# Side-chain replacements in a minibinder against an LD-carboxypeptidase domain protein

A strand glutamate, lying beside a glycine and a histidine, was the most distinctive residue of the site on the target, an LD-carboxypeptidase C-terminal domain-containing protein from Bacteroidota. Nearby were a largely hydrophobic helix face and a loop bearing a phenylalanine. All structures and binding effects were computed, not measured, and may be mistaken.

Target: MPITYPQNTDEAIKNIRDILFGENVSYKFEGHSFNKNGTVNSVVVGGNLSILYSLLGSKSQLNTDGKILFLEDLDEYLYHIDRMMQALKRSGMLENLSGLMIGGMNGMNDNTIPFGKTAEEIIRDVVSEYTYPVAFNIPAGHVNDNLPLLFGEKVNFSVETNQVLIRS

Starting binder, 78 residues: DREKNLIKFLRFIVENFSIYIIRKNPETGELEFILSNGDTLFLKYDGDKVRIRLKDIDGHVTKMYFDLDEGKIKEEEQ

Here is the predicted structure of the unmutated complex.
């Protein structure tokens, strides 16, 4: 059930109200064929893939150990997505995650000779050896309908065959 | 009523700001709206009002509040 429909806008506003008052919220999304099932309780960190990549090797590099990592990007070349994901892997940012959330990977560009994979396929392949839960198409990031993610708080992230649940 | 005013205020925020990420600061109790232009909007419920801080990318902060009874945004002194 996508939370970006008009009816879900009212639900999103209710969720923001509940967060503002310190109440729990719950999100449900349709499953994706690339998802990797599992359930974890951990803190969500992350953001824009290109920005996180630009901080590698610096004191500002994001610590992802034991965390759920959220990634999204906009208007990137597919070979850049692959390069950035490989760099995150080499840096150790992907190996000790509790889970991985992939938001919008929108407006991707390709070369005259096609890269041969979508952004989602690139990401799936880079993280294929890991066992933590992975969910694609989280409606967050650079998307038309802006929906709240609960960064900074511990959430239950449950990836099932037909649905993804994120609860605080 | 206060609930209707609050919902209208939150709808205004969602519909009129390009929000990238929403997160809660457990130390301050503020709800942080990271905006696509780099500004940050901070909201905190305070009984009869919602306190508002708008921080631009240069670090300048404008303070306001939403009066839940009146349903209006008002400037805060200093």
């Amino acid at each position: 059930m996508p939370i970006t429909y008009p009816q879900n806008t009212d639900e999103a506003i209710k969720n923001i109200r509940d967060i503002l008052f310190g109440e729990n919220v719950s999100y449900k999304f349709e499953g994706h064929s690339f998802n990797k099932n599992g359930t974890v309780n951990s803190v969500v960190v992350g953001g824009n893939l290109s920005i996180l990549y630009s901080l590698l090797g610096s004191k500002s590099q994001l610590n992802t150990d034991g965390k759920i990592l959220f990634l999204e990007d906009l208007d990137e070349y597919l070979y850049h997505i692959d390069r950035m994901m490989q760099a995150l892997k080499r840096s150790g940012m992907l190996e000790n995650l509790s889970g991985l959330m992939i938001g919008g990977m929108n407006g991707m560009n390709d070369n005259t000779i096609p890269f041969g994979k979508t952004a989602e396929e690139i990401i799936r392949d880079v993280v294929s050896e890991y066992t933590y839960p992975v969910a694609f198409n989280i409606p967050a990031g650079h998307v038309n309908d802006n929906l709240p993610l609960l960064f900074g708080e511990k959430v239950n992230f449950s990836v099932e065959t037909n649905q993804v649940l994120i609860r605080s | 009523d206060r609930e209707k005013n609050l919902i209208k205020f939150l709808r205004f925020i969602v519909e009129n700001f390009s929000i990238y990420i929403i997160r809660k600061n457990p130390e301050t109790g503020e709800l942080e709206f990271i905006l696509s232009n780099g500004d940050t909007l901070f909201l905190k419920y305070d009984g009869d009002k919602v306190r508002i801080r708008l921080k631009d990318i240069d670090g300048h902060v404008t303070k306001m509040y939403f009066d839940l009874d009146e349903g209006k945004i008002k400037e805060e002194e200093q």

Every replacement was made in the binder, on the best design so far (the incumbent).

Design 1. Leu6His and Arg11Tyr altered the first helix, and Lys24Asn the first strand. Leu6 had touched target Phe21, Arg11 had formed a salt bridge with target Asp10, and Lys24 had hydrogen-bonded to the backbone of target Ile19 and Phe151. In comparison to the incumbent, this binder showed a large predicted loss of affinity. No reliable complex emerged. Losing the salt bridge or a nonpolar contact could have contributed.

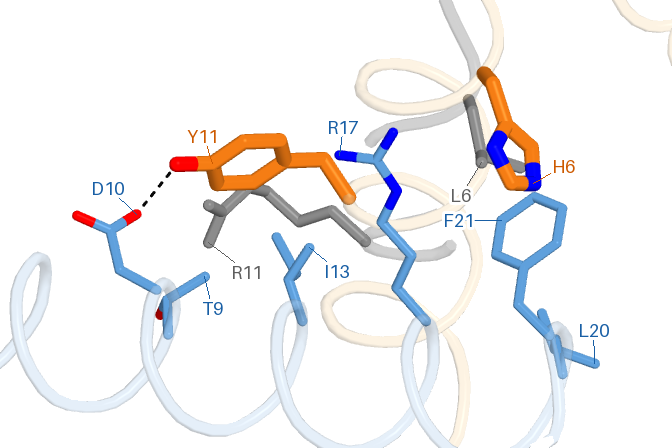
Arg11Tyr and Leu6His near target Asp10, Ile13 and Phe21, with old side chains gray, new ones orange and target residues blue. These views use one predicted model apiece and draw its polar contacts as dashes; the text goes by what most predictions agree on, which may be fewer bonds.

Design 2. Thr40Ile changed a third-strand residue with no persistent target contact. Versus the incumbent, it was predicted to bind about equally well. Isoleucine likewise made no lasting contact, probably explaining the indifference, although binder Leu31 lost touch with target Leu20. The starting design was retained.

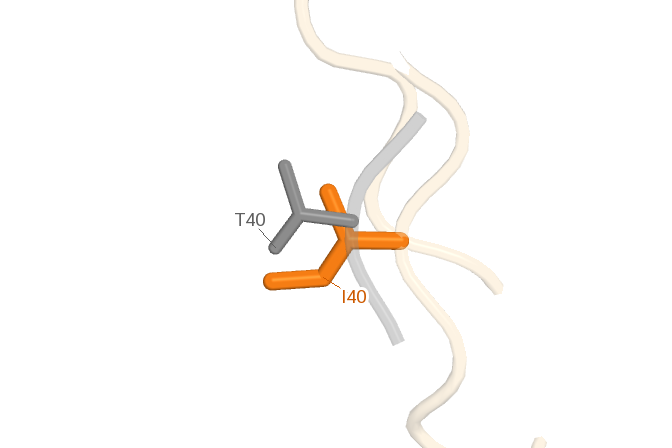
Thr40Ile, with no target residue close enough to draw.

Design 3. Ile7Gln replaced a helix residue resting on target Ile13, and Tyr20Phe and Arg23Lys altered the first strand. Tyr20 had hydrogen-bonded to target Glu72 and the Asn48 backbone, while Arg23 lay against target Phe151. The variant was expected to be less able to bind. Phe20 still met Glu72 but, lacking a hydroxyl, made neither hydrogen bond. Gln7 only grazed the target, and Lys23 stayed on Phe151. Either the missing hydroxyl or the poorer helix packing might have been responsible.

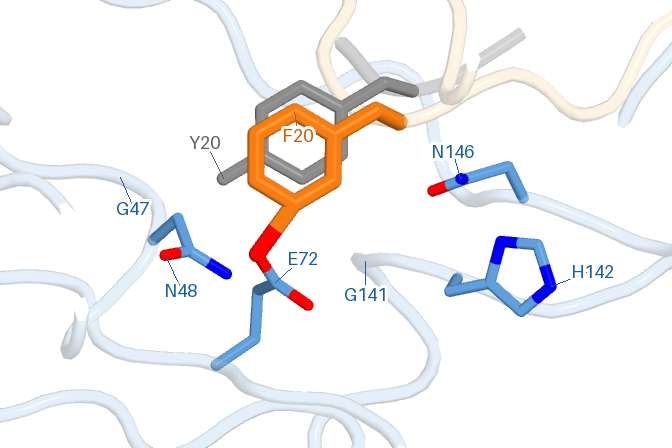
Tyr20Phe near target Asn48, Glu72, Gly141 and His142.

Design 4. Leu6Trp, Leu10Phe and Val14Ala all fell in the first helix. Leu6 had contacted target Phe21, Leu10 had nestled among target Ile13, Ile16 and Arg17, and Val14 had been marginal. Predicted affinity fell relative to the incumbent. Both aromatics reached target Leu20 and Phe21 and Ala14 stayed marginal, but binder Ile7 lost target Ile13 and binder Ile22 lost target Ile16. The larger rings may have displaced their neighbours.

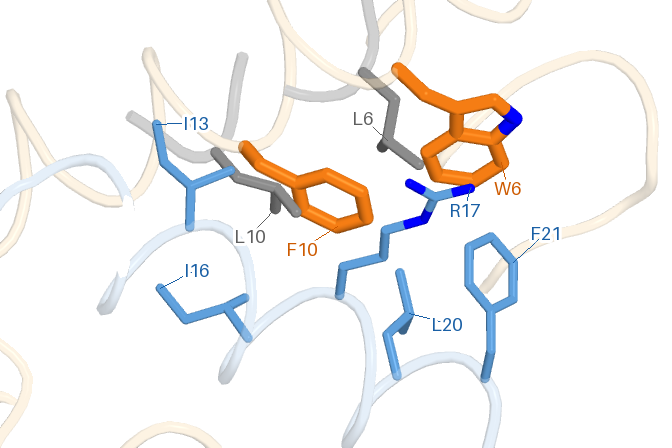
Leu10Phe and Leu6Trp near target Ile13, Ile16, Arg17, Leu20 and Phe21.

Design 5. Leu6Phe and Ile7Thr replaced helix residues touching target Phe21 and Ile13, respectively, and Phe33Met a second-strand residue touching target Ile16. This combination was modelled to bind worse than the incumbent. Phe6 added target Leu20, Thr7 exchanged its nonpolar contact for a hydrogen bond to target Arg17, and Met33 kept Ile16. The new contacts apparently did not make up for the hydrophobic fit given up.

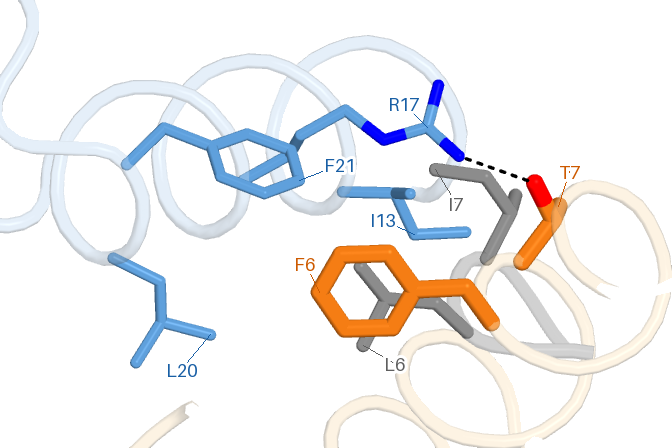
Leu6Phe and Ile7Thr near target Ile13, Arg17, Leu20 and Phe21.

Design 6. Glu3Tyr, Ile22Asp and Lys44Leu were combined. Glu3, in the first helix, had paired with target Arg17; Ile22, in the first strand, had lain against target Ile16 and Pro148; and third-strand Lys44 had brushed target Leu20. The binder was expected to be far less able to bind, and could not be placed with confidence. A carboxylate in the nonpolar environment of position 22 was a plausible cause, as was the missing salt bridge.

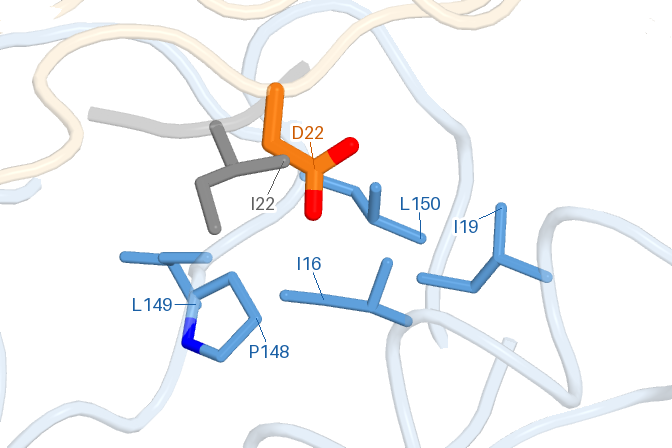
Ile22Asp near target Ile16, Pro148 and Leu149.

Design 7. Tyr20Ser, Arg23Lys and Leu43Phe replaced the tyrosine bonded to target Glu72, the arginine on target Phe151, and a third-strand leucine at the fringe of target Leu20. The calculation indicated a large loss of affinity against the incumbent. No dependable binding geometry was found. Serine has a hydroxyl but was presumably too short to reach Glu72, although its effect was not isolated.

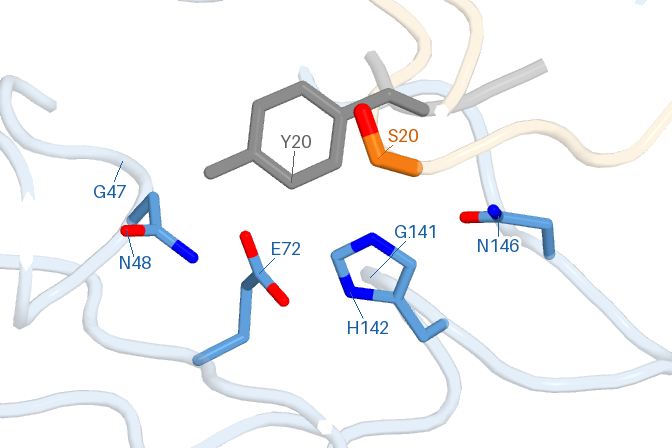
Tyr20Ser near target Asn48, Glu72, Gly141 and His142.

Design 8. Tyr20Leu, Arg23Glu and Leu43His revisited the same strand positions, which had faced target Glu72, Phe151 and Leu20. Versus the incumbent, they were predicted to bind far worse. The complex was again unresolved. Leucine offered neither ring nor hydroxyl, consistent with a preference for tyrosine, but the other replacements could also have mattered.

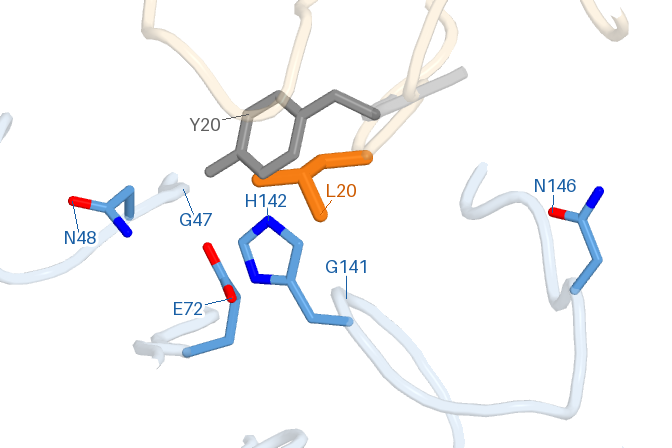
Tyr20Leu near target Asn48, Glu72, Gly141 and His142.

Design 9. Ile7Leu and Arg23Gln replaced residues on target Ile13 and Phe151, and Tyr45His a third-strand residue on target Leu20 and Phe21. The variant was expected to be better able to bind, and became the incumbent. Leu7 shifted to target Arg17, while Gln23 and His45 kept their partners. Binder Ile21 gained target Glu72, and binder Lys24 formed a backbone hydrogen bond with target Leu149. Binder Tyr20 lost its bond to target Asn48, which thus seemed dispensable. A reseating of the first strand may have helped, but no single replacement could be credited.

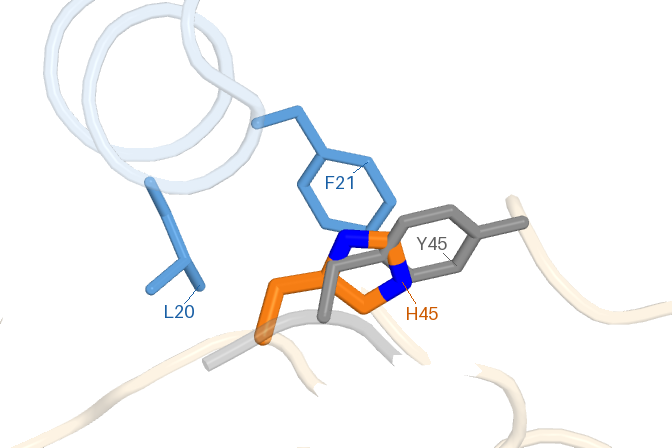
Tyr45His near target Leu20 and Phe21.

Design 10. Leu10Ile, Arg11Met and Phe33Leu changed the helix leucine among target Ile13, Ile16 and Arg17, the arginine paired with target Asp10, and the strand phenylalanine on Ile16. Computed affinity dropped sharply in comparison to the incumbent. Ile10 kept its partners, but Met11 retained only Ile13 and Leu33 made no lasting contact. Binder Ile22 also lost a backbone hydrogen bond to target Leu149. Removing the charge and shrinking the side chain at 33 were both likely contributors.

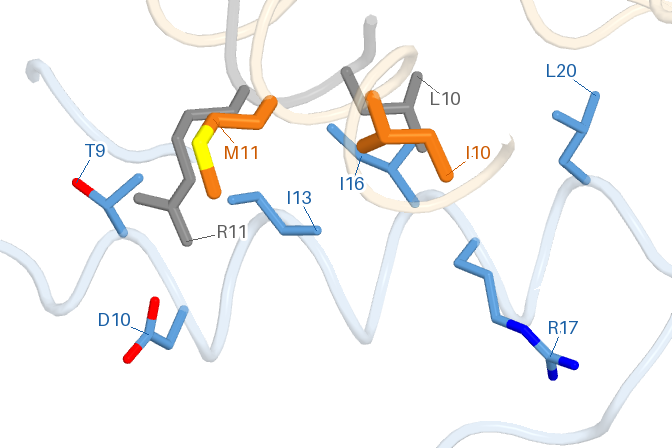
Leu10Ile and Arg11Met near target Asp10, Ile13, Ile16 and Arg17.

Design 11. Leu54Phe, in the fourth strand, and Val61Ile and Thr62Glu, in the fifth, replaced residues with no regular target contact. The design was predicted to bind better than the incumbent, and all three were carried forward. The new residues also stayed off the interface, so contacts did not explain the gain; an effect on the binder's own fold was possible.

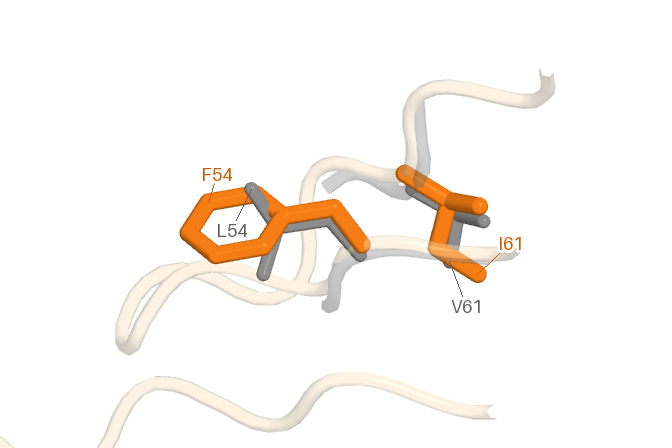
Leu54Phe and Val61Ile, with no target residue close enough to draw.

Design 12. Glu3Asp shortened the helix partner of target Arg17, while Ile21Asn and Ile22Phe altered the first strand. Ile21 had touched target Glu72, Gly141 and Leu149, and Ile22 had touched target Ile16, Asn146 and Pro148 while pairing with the Leu149 backbone. The variant was expected to be much less able to bind. No credible complex was obtained. Both isoleucines were branched, strand-favoring residues, and polar or bulkier substitutes may have disrupted the pairing.

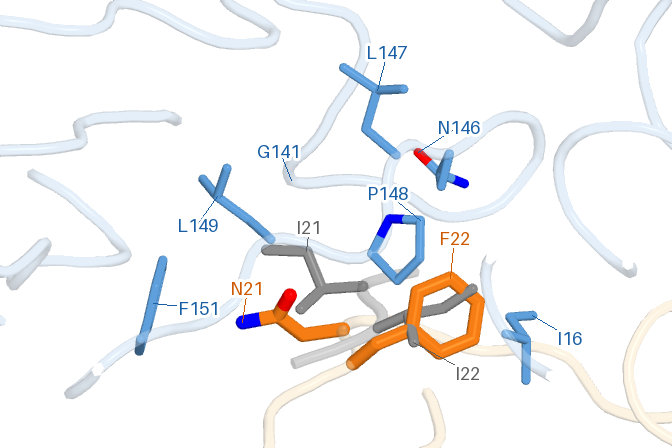
Ile22Phe and Ile21Asn near target Ile16, Gly141, Pro148 and Leu149.

Design 13. Arg11Asn replaced the helix partner of target Asp10, and Ile19Gln and Pro26Met the loop residues flanking the first strand. Binder Ile19 had bonded through its backbone to target Asn146, and Pro26 had rested on target Phe151 and Gly152. A large loss of affinity was predicted against the incumbent. Asn11 made no salt bridge, Gln19 only skimmed the target, and Met26 moved toward target Glu153. Binder Tyr20 also lost target Glu72, so the weakening of several anchors together probably accounted for the result.

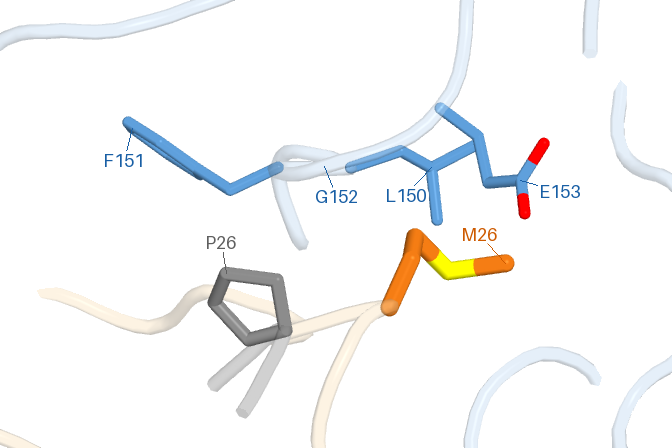
Pro26Met near target Phe151, Gly152 and Glu153.

Design 14. Val14Gln, Ile19Ser and Ile21Tyr changed a marginal helix residue, the loop residue bonded to target Asn146, and the strand residue on target Glu72, Gly141 and Leu149. Versus the incumbent, the design was modelled to bind worse. Gln14 remained marginal, Ser19 lost contact, and Tyr21 kept its partners, but binder Tyr20 again left Glu72. Changing its immediate neighbours may have dislodged it.

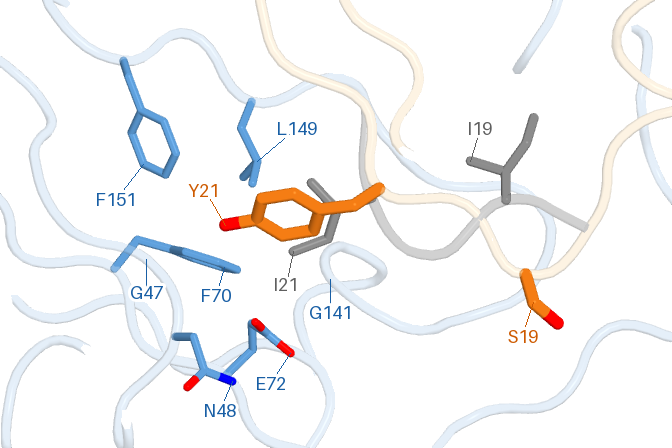
Ile21Tyr and Ile19Ser near target Glu72, Gly141, Leu149 and Phe151.

Design 15. Pro26Ser alone replaced the loop proline on target Phe151 and Gly152. It was expected to leave the binder less able to bind. Ser26 touched target Glu153 instead, binder Tyr20 lost a backbone hydrogen bond to target His142, and binder Ile21 lost target Glu72 and Gly141. Proline's rigid ring probably both covered Phe151 and held the preceding strand in place.

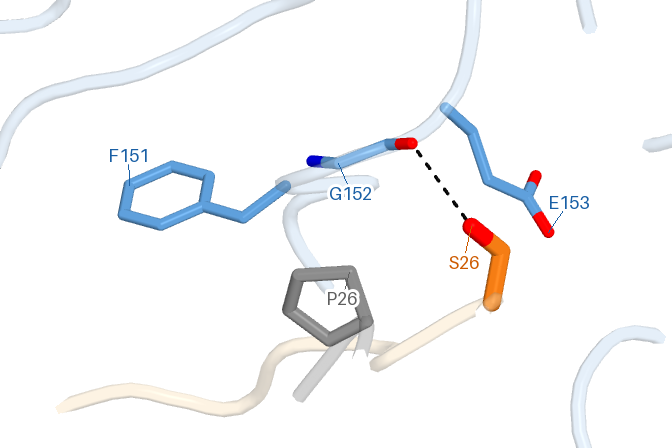
Pro26Ser near target Phe151, Gly152 and Glu153.

Design 16. Ile21Gln, Gln23Asn and Leu43Phe replaced strand residues that had met target Glu72, Gly141 and Leu149 (position 21), Phe151 (23) and, faintly, Leu20 (43). This binder showed a large computed loss of affinity in comparison to the incumbent. Gln21 moved to Phe151, while Asn23 and Phe43 made only glancing contact. Binder Ile22 and Lys24 formed backbone bonds with Phe151, and those from binder Ile19 and Tyr20 disappeared, suggesting that the strand had slipped out of register.

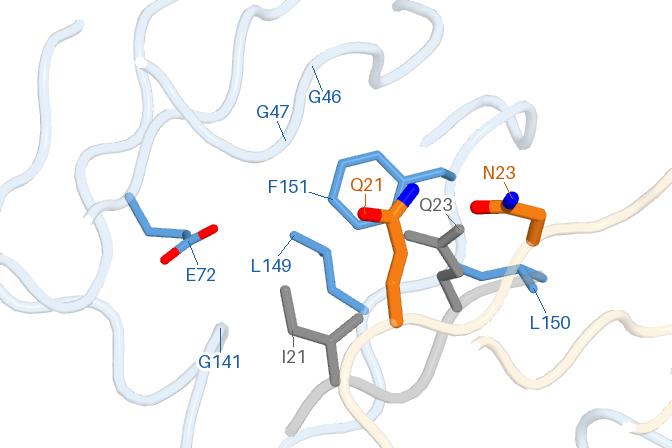
Ile21Gln and Gln23Asn near target Glu72, Gly141, Leu149 and Phe151.

Design 17. Glu32Asp shortened a second-strand residue with no sustained target contact. It was predicted to bind better than the incumbent, and was kept. Asp32 also stayed off the target, but binder Arg11 and Glu15 gained hydrogen bonds to the backbone of target Asn8, and binder Leu31 regained target Leu20. Some contacts at binder positions 19 to 21 were lost. The benefit was presumably indirect.

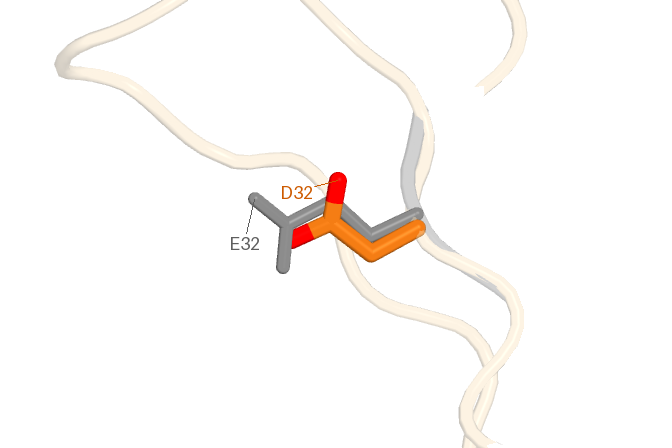
Glu32Asp, with no target residue close enough to draw.

Design 17 was the best overall, carrying Ile7Leu, Arg23Gln, Glu32Asp, Tyr45His, Leu54Phe, Val61Ile and Thr62Glu. It was predicted to bind far better than the starting design, with a confidently modelled interface.

Final binder: DREKNLLKFLRFIVENFSIYIIQKNPETGELDFILSNGDTLFLKHDGDKVRIRFKDIDGHIEKMYFDLDEGKIKEEEQ

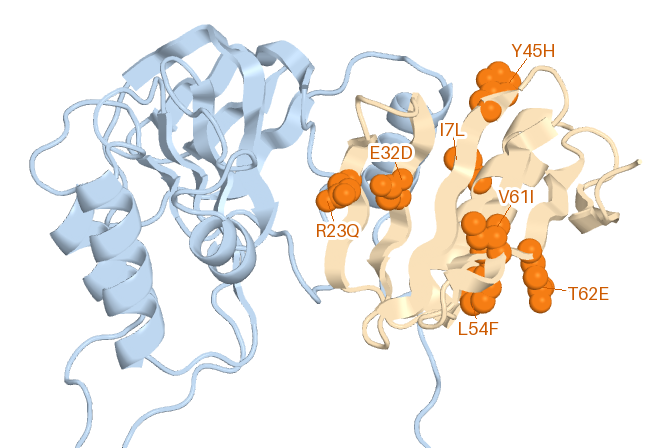
The final complex, with the target pale blue, the binder pale orange and side chains differing from the start as orange spheres.

Although most replacements were tested in groups, the predictions favored a consistent arrangement. Along the target helix, they favored leucines at binder positions 6, 7 and 10, Phe33 on target Ile16, and the charged Glu3 and Arg11 opposite target Arg17 and Asp10. Histidine served at 45, against target Leu20 and Phe21. On the first strand, they favored Tyr20 bonded to target Glu72, isoleucines at 21 and 22, backbone pairing with target Leu149, and Gln23 followed by Pro26 against target Phe151. Designs fared worse in the models when they put aromatics at 6 or 10, polar residues at 21 or 22, or a substitute for Tyr20 or Pro26, or when they removed the positive charge at 11.